# Substitutions in a minibinder against a bacterial ArsC family regulator

Target, a bacterial ArsC family transcriptional regulator: MIQIFGTKKCKESAKALRFFKERNIKVHFVDLADKGISKGELQNISRSVPLAELIDIESREYEKLNLKYMKFNPEDEIIAHPLIIKTPIVRAGKRASCGLKPEVWGEMALAEDV

Starting minibinder, 68 residues: QQHQQQAADADDEQYFEMIMAVLKEGDLEGEDEFIYELIGDALEYAERNGDEEARREVEELRRRYAAR

Structure prediction before any mutation:
């Protein structure tokens, strides 16, 4: 099963969802506008993607929080403000990717066929 | 055996709901080809399920995007 953390306003999230749907792979979509992400989920994702790389420094939420001028703990800020996440985050078991990564999505899709 | 259709129906509905939300609320500037790919998927869902309300809703969105 593939899990996608994204938003309805993010075209890259929609592209990830379509990518797996076309391949008949079951997807669990988590809308970050409605839900947060847990510490356990972030720890799993961080095995593949450093937590700092999950933060979208160009997002409206990042700018609104003035994080550019602050020293902060990435895990704590992501949990408190999930809309600073660079979407989509795509999880397949112990693997994860961040952003528009169709090559990685393809590798994940092949592993799900087995 | 054709049990894959039954298992995919819940995933199809989830996908349809998500693409409709993206078409209504998303930032798809410069994504004309992708927009019509999503519209095509949504129309295929409506036809496959005989859902005339869904078809009319998708056609309204198609007209809205064509007018932009």

The target site was rich in positive charge. A loop carried Lys8, Lys9 and Cys10, a helix presented Lys11, Ala14, Lys15, Leu17, Arg18 and Lys21, and Lys26, Val27 and Phe29 lay in or beside a strand. The binder faced it with its first two helices and the loop between them.

All structures and binding effects here were predicted by computation, not measured in a laboratory. Substitutions always refer to the binder, and the parent sequence is the best design at the start of each round.

## Round 1

For the Asp12Pro, Glu31Phe, Phe34Trp and Glu37Tyr variant, predicted binding strength shrank sharply. It could not be placed reliably on the target. The replaced acids had formed salt bridges with target Lys21, Lys11, Lys15 and Arg18, so lost charge pairing was a plausible cause.

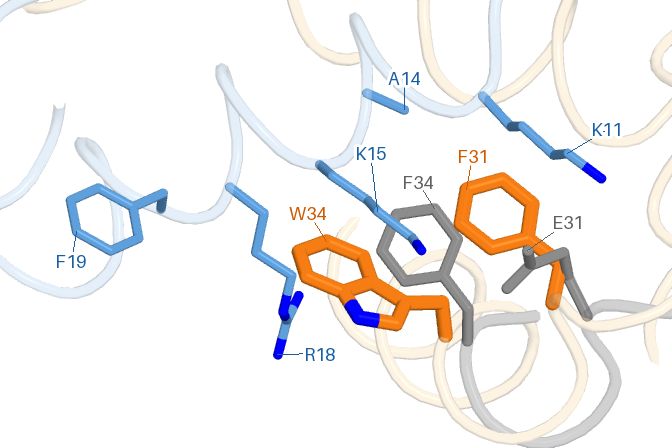
Phe34Trp and Glu31Phe near target Lys11, Ala14 and Lys15, with old side chains gray, new ones orange and target residues blue. Throughout, dashed lines are the polar contacts of just the one model drawn; the text goes by what most predictions agree on, which may be fewer bonds.

## Round 2

The variant with Glu31Asp, Phe34Tyr, Glu37Leu and Asp41Glu behaved in the model as a severely compromised binder. The shorter Asp31 paired with target Lys11 but no longer Lys15, and Leu37 touched target Arg18 without a salt bridge. Glu41 kept its pairing with Arg18, and Tyr34 added a hydrogen bond to the target's Lys15 backbone, apparently too little compensation.

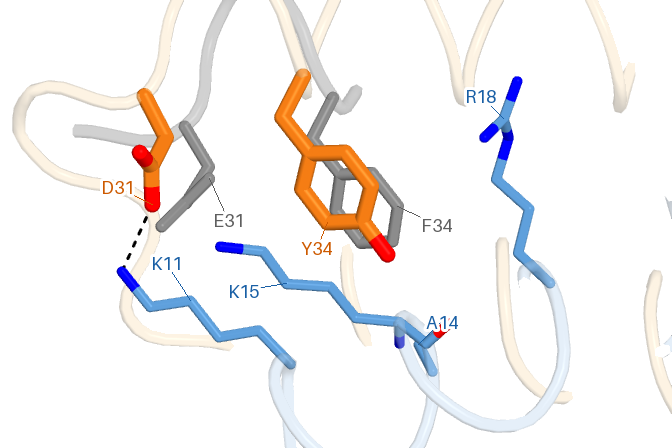
Phe34Tyr and Glu31Asp near target Lys11, Ala14, Lys15 and Arg18.

## Round 3

Gly26Trp was predicted to leave the binder holding the target less tightly. The loop glycine had only grazed target Lys9, whereas tryptophan lay against Lys9, Cys10 and Lys11. The added contact did not explain the loss; perhaps the bulky ring strained the binder's loop.

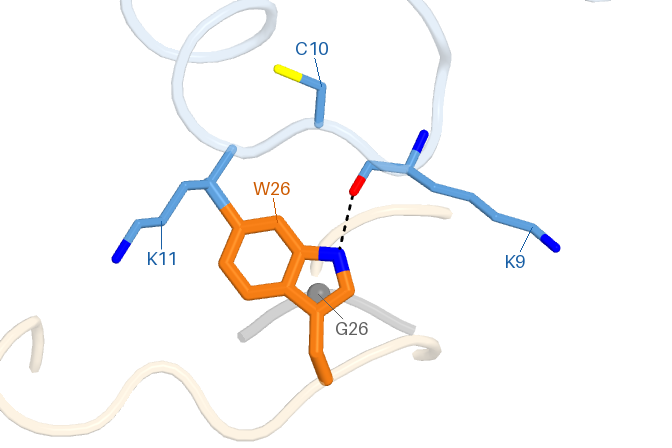
Gly26Trp near target Lys9, Cys10 and Lys11, with the old binder overlaid on the new pose.

## Round 4

The binder with Tyr15Phe, Met18Ile and Leu28Phe was a weaker predicted hit than the parent sequence. Phe15 still covered target Leu17, Arg18 and Lys21, and Phe28 still met target Lys11. Ile18 kept target Leu17 and Phe29 but lost Lys8. These modest differences identified no single cause.

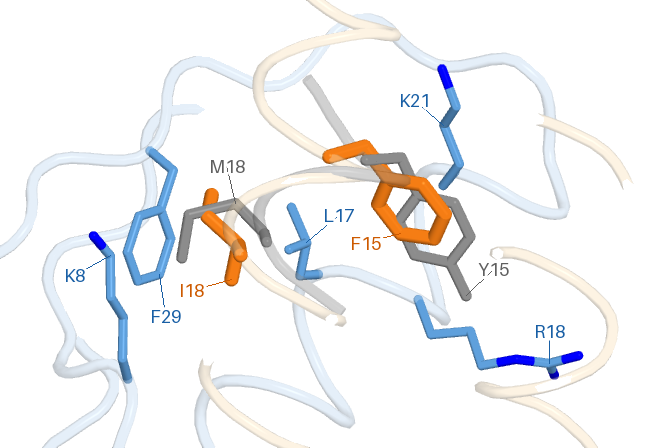
Met18Ile and Tyr15Phe near target Lys8, Leu17, Arg18, Lys21 and Phe29.

## Round 5

Tyr15Phe, Glu31Asp and Asp41Ile in the binder greatly weakened predicted binding. Phe15 kept its neighbours, and this time Asp31 paired with both target Lys11 and Lys15. However, Ile41 gave up the salt bridge to target Arg18, and binder Glu37 came close to target Glu22. Poorer charge matching may have been responsible.

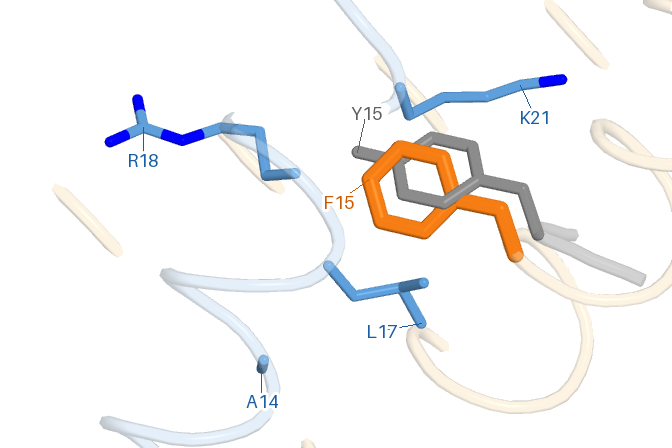
Tyr15Phe near target Ala14, Leu17, Arg18 and Lys21.

## Round 6

With Asp12Lys, Glu25Leu and Glu31Arg, computed binding strength fell steeply. No dependable binding arrangement emerged. Positive side chains replaced the acids that had paired with target Lys21, Lys11 and Lys15, probably turning attraction into repulsion, while Leu25 removed a negative charge near target Lys9.

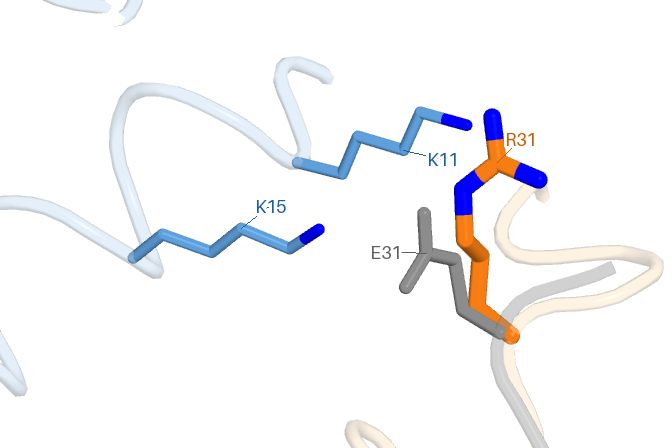
Glu31Arg near target Lys11 and Lys15, with the variant overlaid on the earlier design's pose.

## Round 7

The variant with Asp11Glu, Met18Val and Gly26Ala behaved in the model as an improved binder. The longer Glu11 rested against target Lys26 and hydrogen-bonded to the target's Val27 backbone, where aspartate had made only glancing contact. Val18 kept target Leu17 and Phe29 while losing Lys8, and Ala26 settled against target Lys9. Their separate contributions were unknown, and all three were carried forward.

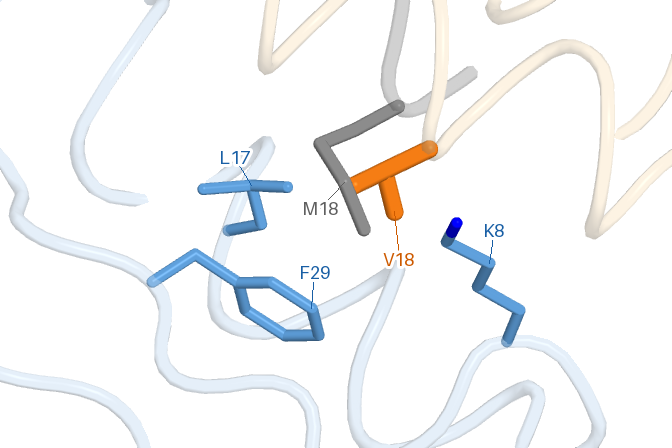
Met18Val near target Lys8, Leu17 and Phe29.

## Round 8

Tyr15Ala was expected to leave the binder less tightly attached. The ring in the first helix had spanned target Leu17, Arg18 and Lys21, whereas alanine scarcely reached Leu17. Binder Glu11 lost its contacts, and target Lys21 traded binder Asp12 for Asp41 and Glu44. This suggested that the ring both covered nonpolar surface and held the helix in position.

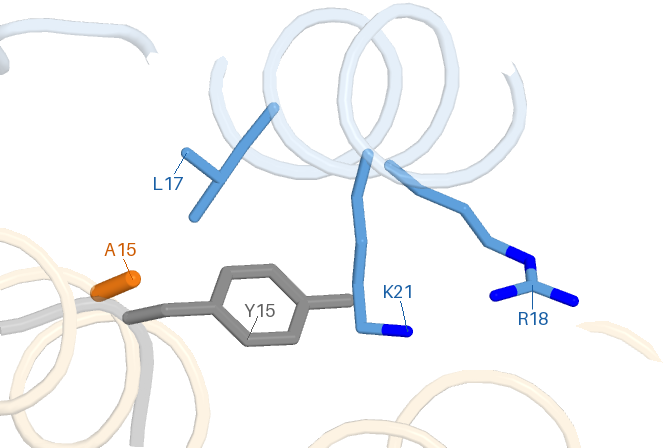
Tyr15Ala near target Leu17, Arg18 and Lys21.

## Round 9

The binder with Ala26Pro was a weaker computed hit than the parent sequence. Proline lost alanine's contact with target Lys9. Binder Val22 shifted from target Lys8 and Ala14 to Lys11, while binder Glu17 gained a salt bridge to Lys8. Proline's restricted backbone may have reshaped the loop unfavorably.

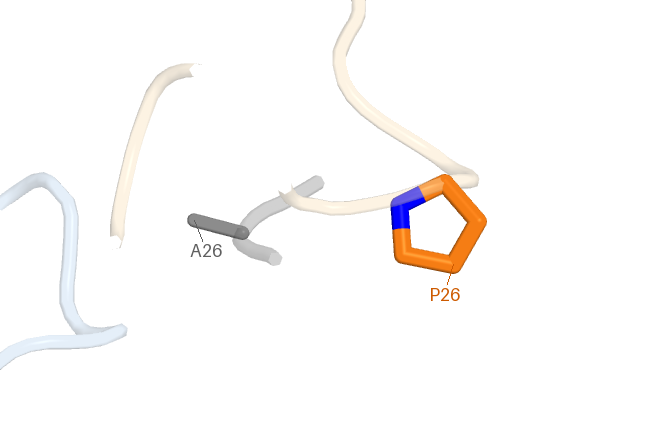
Ala26Pro, with the old binder overlaid on the new pose and no target residue close enough to draw.

## Round 10

Glu11Tyr, Val22Leu and Glu31Trp in the binder markedly weakened modelled binding. Tyr11 touched target Lys21, Lys26 and Val27 but lacked the backbone hydrogen bond, and Leu22 exchanged target Ala14 for Lys9. Trp31 lost the salt bridges and found no lasting contact. Binder Gln14 also lost its hydrogen bond to the target's Phe29 backbone, suggesting a broadly disturbed fit.

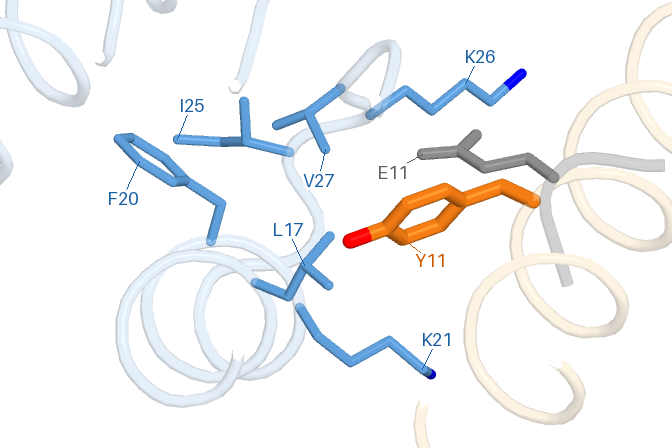
Glu11Tyr near target Leu17, Phe20, Lys21, Lys26 and Val27.

## Round 11

For the Tyr15Ile, Ala21Gln, Glu31Tyr and Leu38Phe variant, predicted binding strength dropped drastically. Its placement was too uncertain to assign contacts. It lacked both the ring over target Leu17 and the acid between target Lys11 and Lys15, and either absence could have mattered.

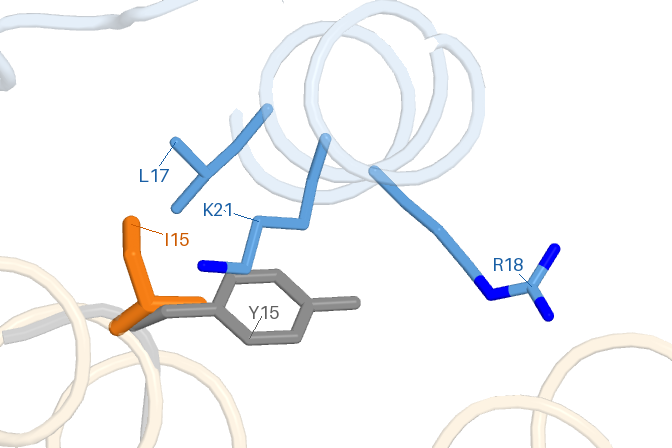
Tyr15Ile near target Leu17, Arg18 and Lys21, with the variant overlaid on the earlier design's pose.

## Round 12

Variant Glu31Leu behaved in the model as a badly compromised binder. Glutamate in the loop had paired with target Lys11 and Lys15, but leucine made no persistent contact. Binder Asp32 picked up Lys11, while binder Ala26 lost target Lys9. This lone substitution isolated the importance of Glu31 and suggested that a neighbouring acid could not stand in for it.

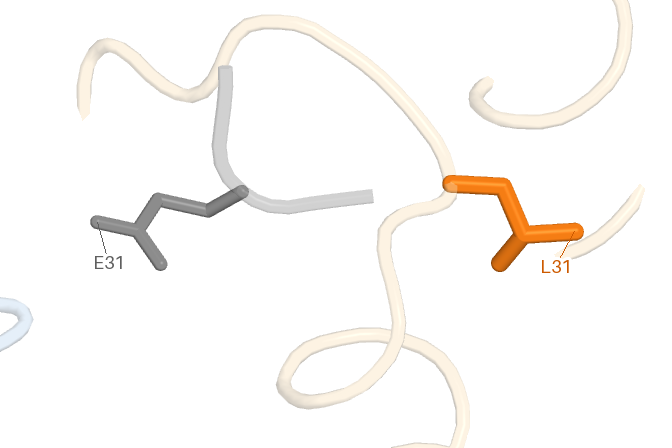
Glu31Leu, with the old binder overlaid on the new pose and no target residue close enough to draw.

## Round 13

Tyr15Gly, Val18Ile, Ala26Leu and Phe34Tyr were predicted to leave the binder gripping far less tightly. The model offered no trustworthy complex. Glycine removed the ring over target Leu17, Arg18 and Lys21 and tends to destabilize helices, but the other substitutions could have shared responsibility.

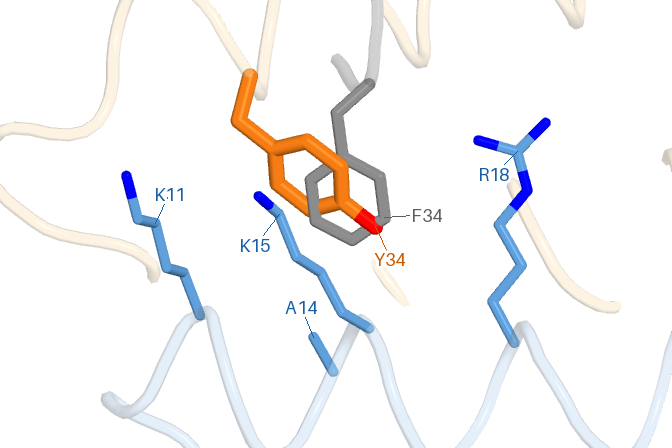
Phe34Tyr near target Lys11, Ala14, Lys15 and Arg18.

## Round 14

The binder with Ala21Ser was a stronger predicted hit than the parent sequence. Serine, in the first helix, preserved alanine's contact with target Lys8 and added a hydrogen bond to that residue's backbone. A hydroxyl supplies such a bond with little extra bulk, which likely explained the gain, even though binder Arg48 now approached the similarly charged target Lys21. Ser21 was carried forward.

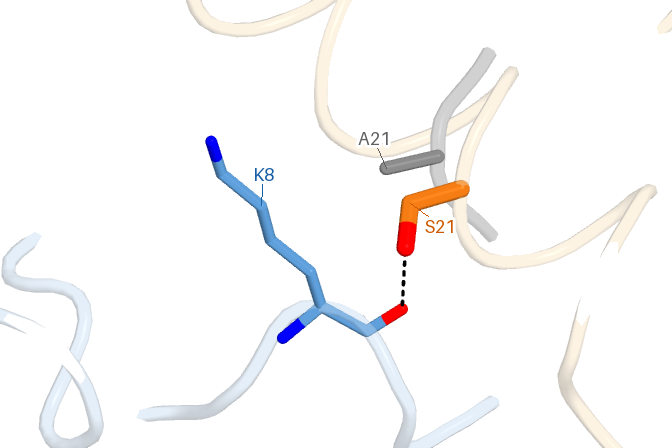
Ala21Ser beside target Lys8.

## Round 15

Glu11Asp, Tyr15Phe, Ser21Tyr and Val22Ile in the binder substantially weakened computed binding. Asp11 lost the hydrogen bond to the target's Val27 backbone. Tyr21 touched target Lys8 and Lys9 but lost serine's hydrogen bond. Phe15 and Ile22 kept their partners, so the missing backbone bonds were the most visible explanation.

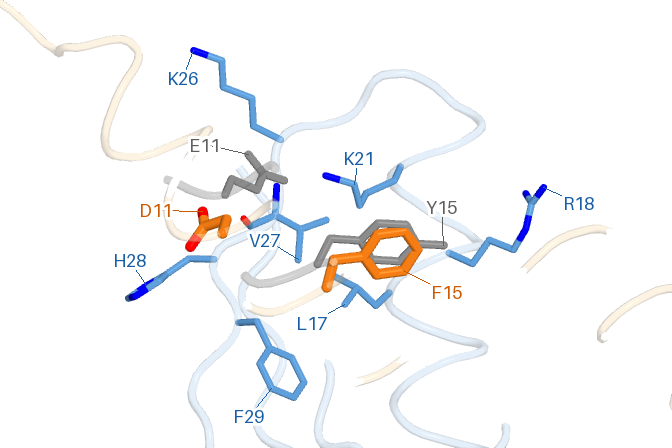
Glu11Asp and Tyr15Phe near target Leu17, Arg18, Lys21, Lys26, Val27 and Phe29.

## Round 16

For the Ala10Pro, Ile39Leu, Tyr45Phe and Val58Ala variant, predicted binding strength grew. These positions, spread across the three helices, had no sustained target contact before or after, although binder Val22 gained contact with target Lys11. The contacts did not readily explain the improvement, which may have reflected adjusted packing within the binder. All four were carried forward.

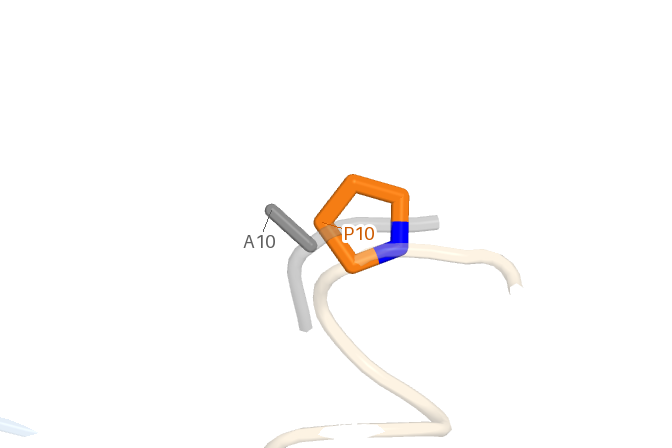
Ala10Pro, with no target residue close enough to draw.

## Round 17

The variant with Glu11Lys, Val22Ile, Glu31Gln and Glu37Asp behaved in the model as a heavily compromised binder. Neutral Gln31 hydrogen-bonded to target Lys15 but formed no salt bridge. Binder Lys11 left target Lys26 for a hydrogen bond with target His28. Ile22 touched more of the target's loop but lost valine's backbone hydrogen bond with Lys8, while Asp37 still paired with target Arg18. Reduced negative charge probably contributed.

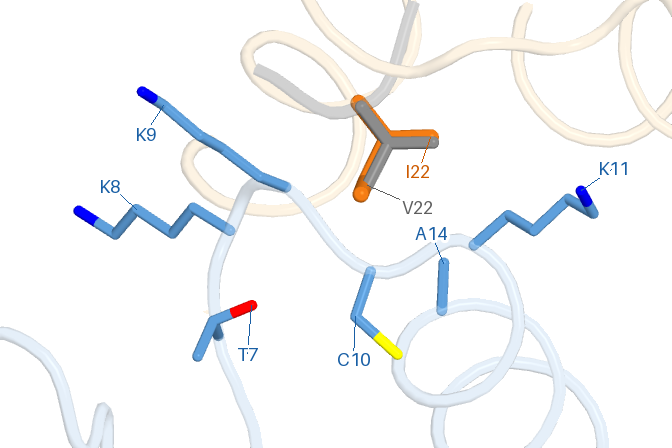
Val22Ile near target Lys8, Lys9, Cys10, Lys11 and Ala14.

## The resulting design

The best design came from round 16 and combined Ala10Pro, Asp11Glu, Met18Val, Ala21Ser, Gly26Ala, Ile39Leu, Tyr45Phe and Val58Ala. It was predicted to bind far better than the starting minibinder, with a confidently modelled interface.

Final sequence: QQHQQQAADPEDEQYFEVIMSVLKEADLEGEDEFIYELLGDALEFAERNGDEEARREAEELRRRYAAR

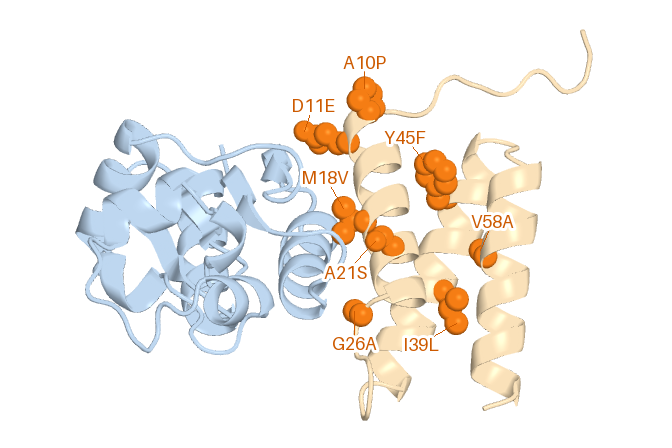
The final complex, with the target pale blue, the binder pale orange and side chains that differ from the start shown as orange spheres.

## What this target wanted from a binder

The predictions favored acids facing the target's basic side chains. Binder Glu31, pairing with target Lys11 and Lys15, had the clearest support: every variant that replaced it fared far worse, though only leucine was tried alone. In the final model, binder Glu37 and Asp41 paired with target Arg18, Asp12 with Lys21, Glu17 with Lys8, and Glu25 with Lys9.

They also favored nonpolar cover between the charges: binder Tyr15 over target Leu17, Arg18 and Lys21, Val18 against target Leu17 and Phe29, and Phe34 over target Ala14 and Lys15. Beside the target's loop, small side chains were preferred, with binder Ser21 and Val22 hydrogen-bonding to the Lys8 backbone. At the strand edge, binder Glu11 reached target Lys26 and Gln14 bonded to the target's Phe29 backbone.

The predictions argued against neutralizing or reversing the binder's interface acids, stripping away its Tyr15 ring, or placing tryptophan or proline at its loop position 26. Extra contact from a larger side chain was not in itself a sign of tighter predicted binding.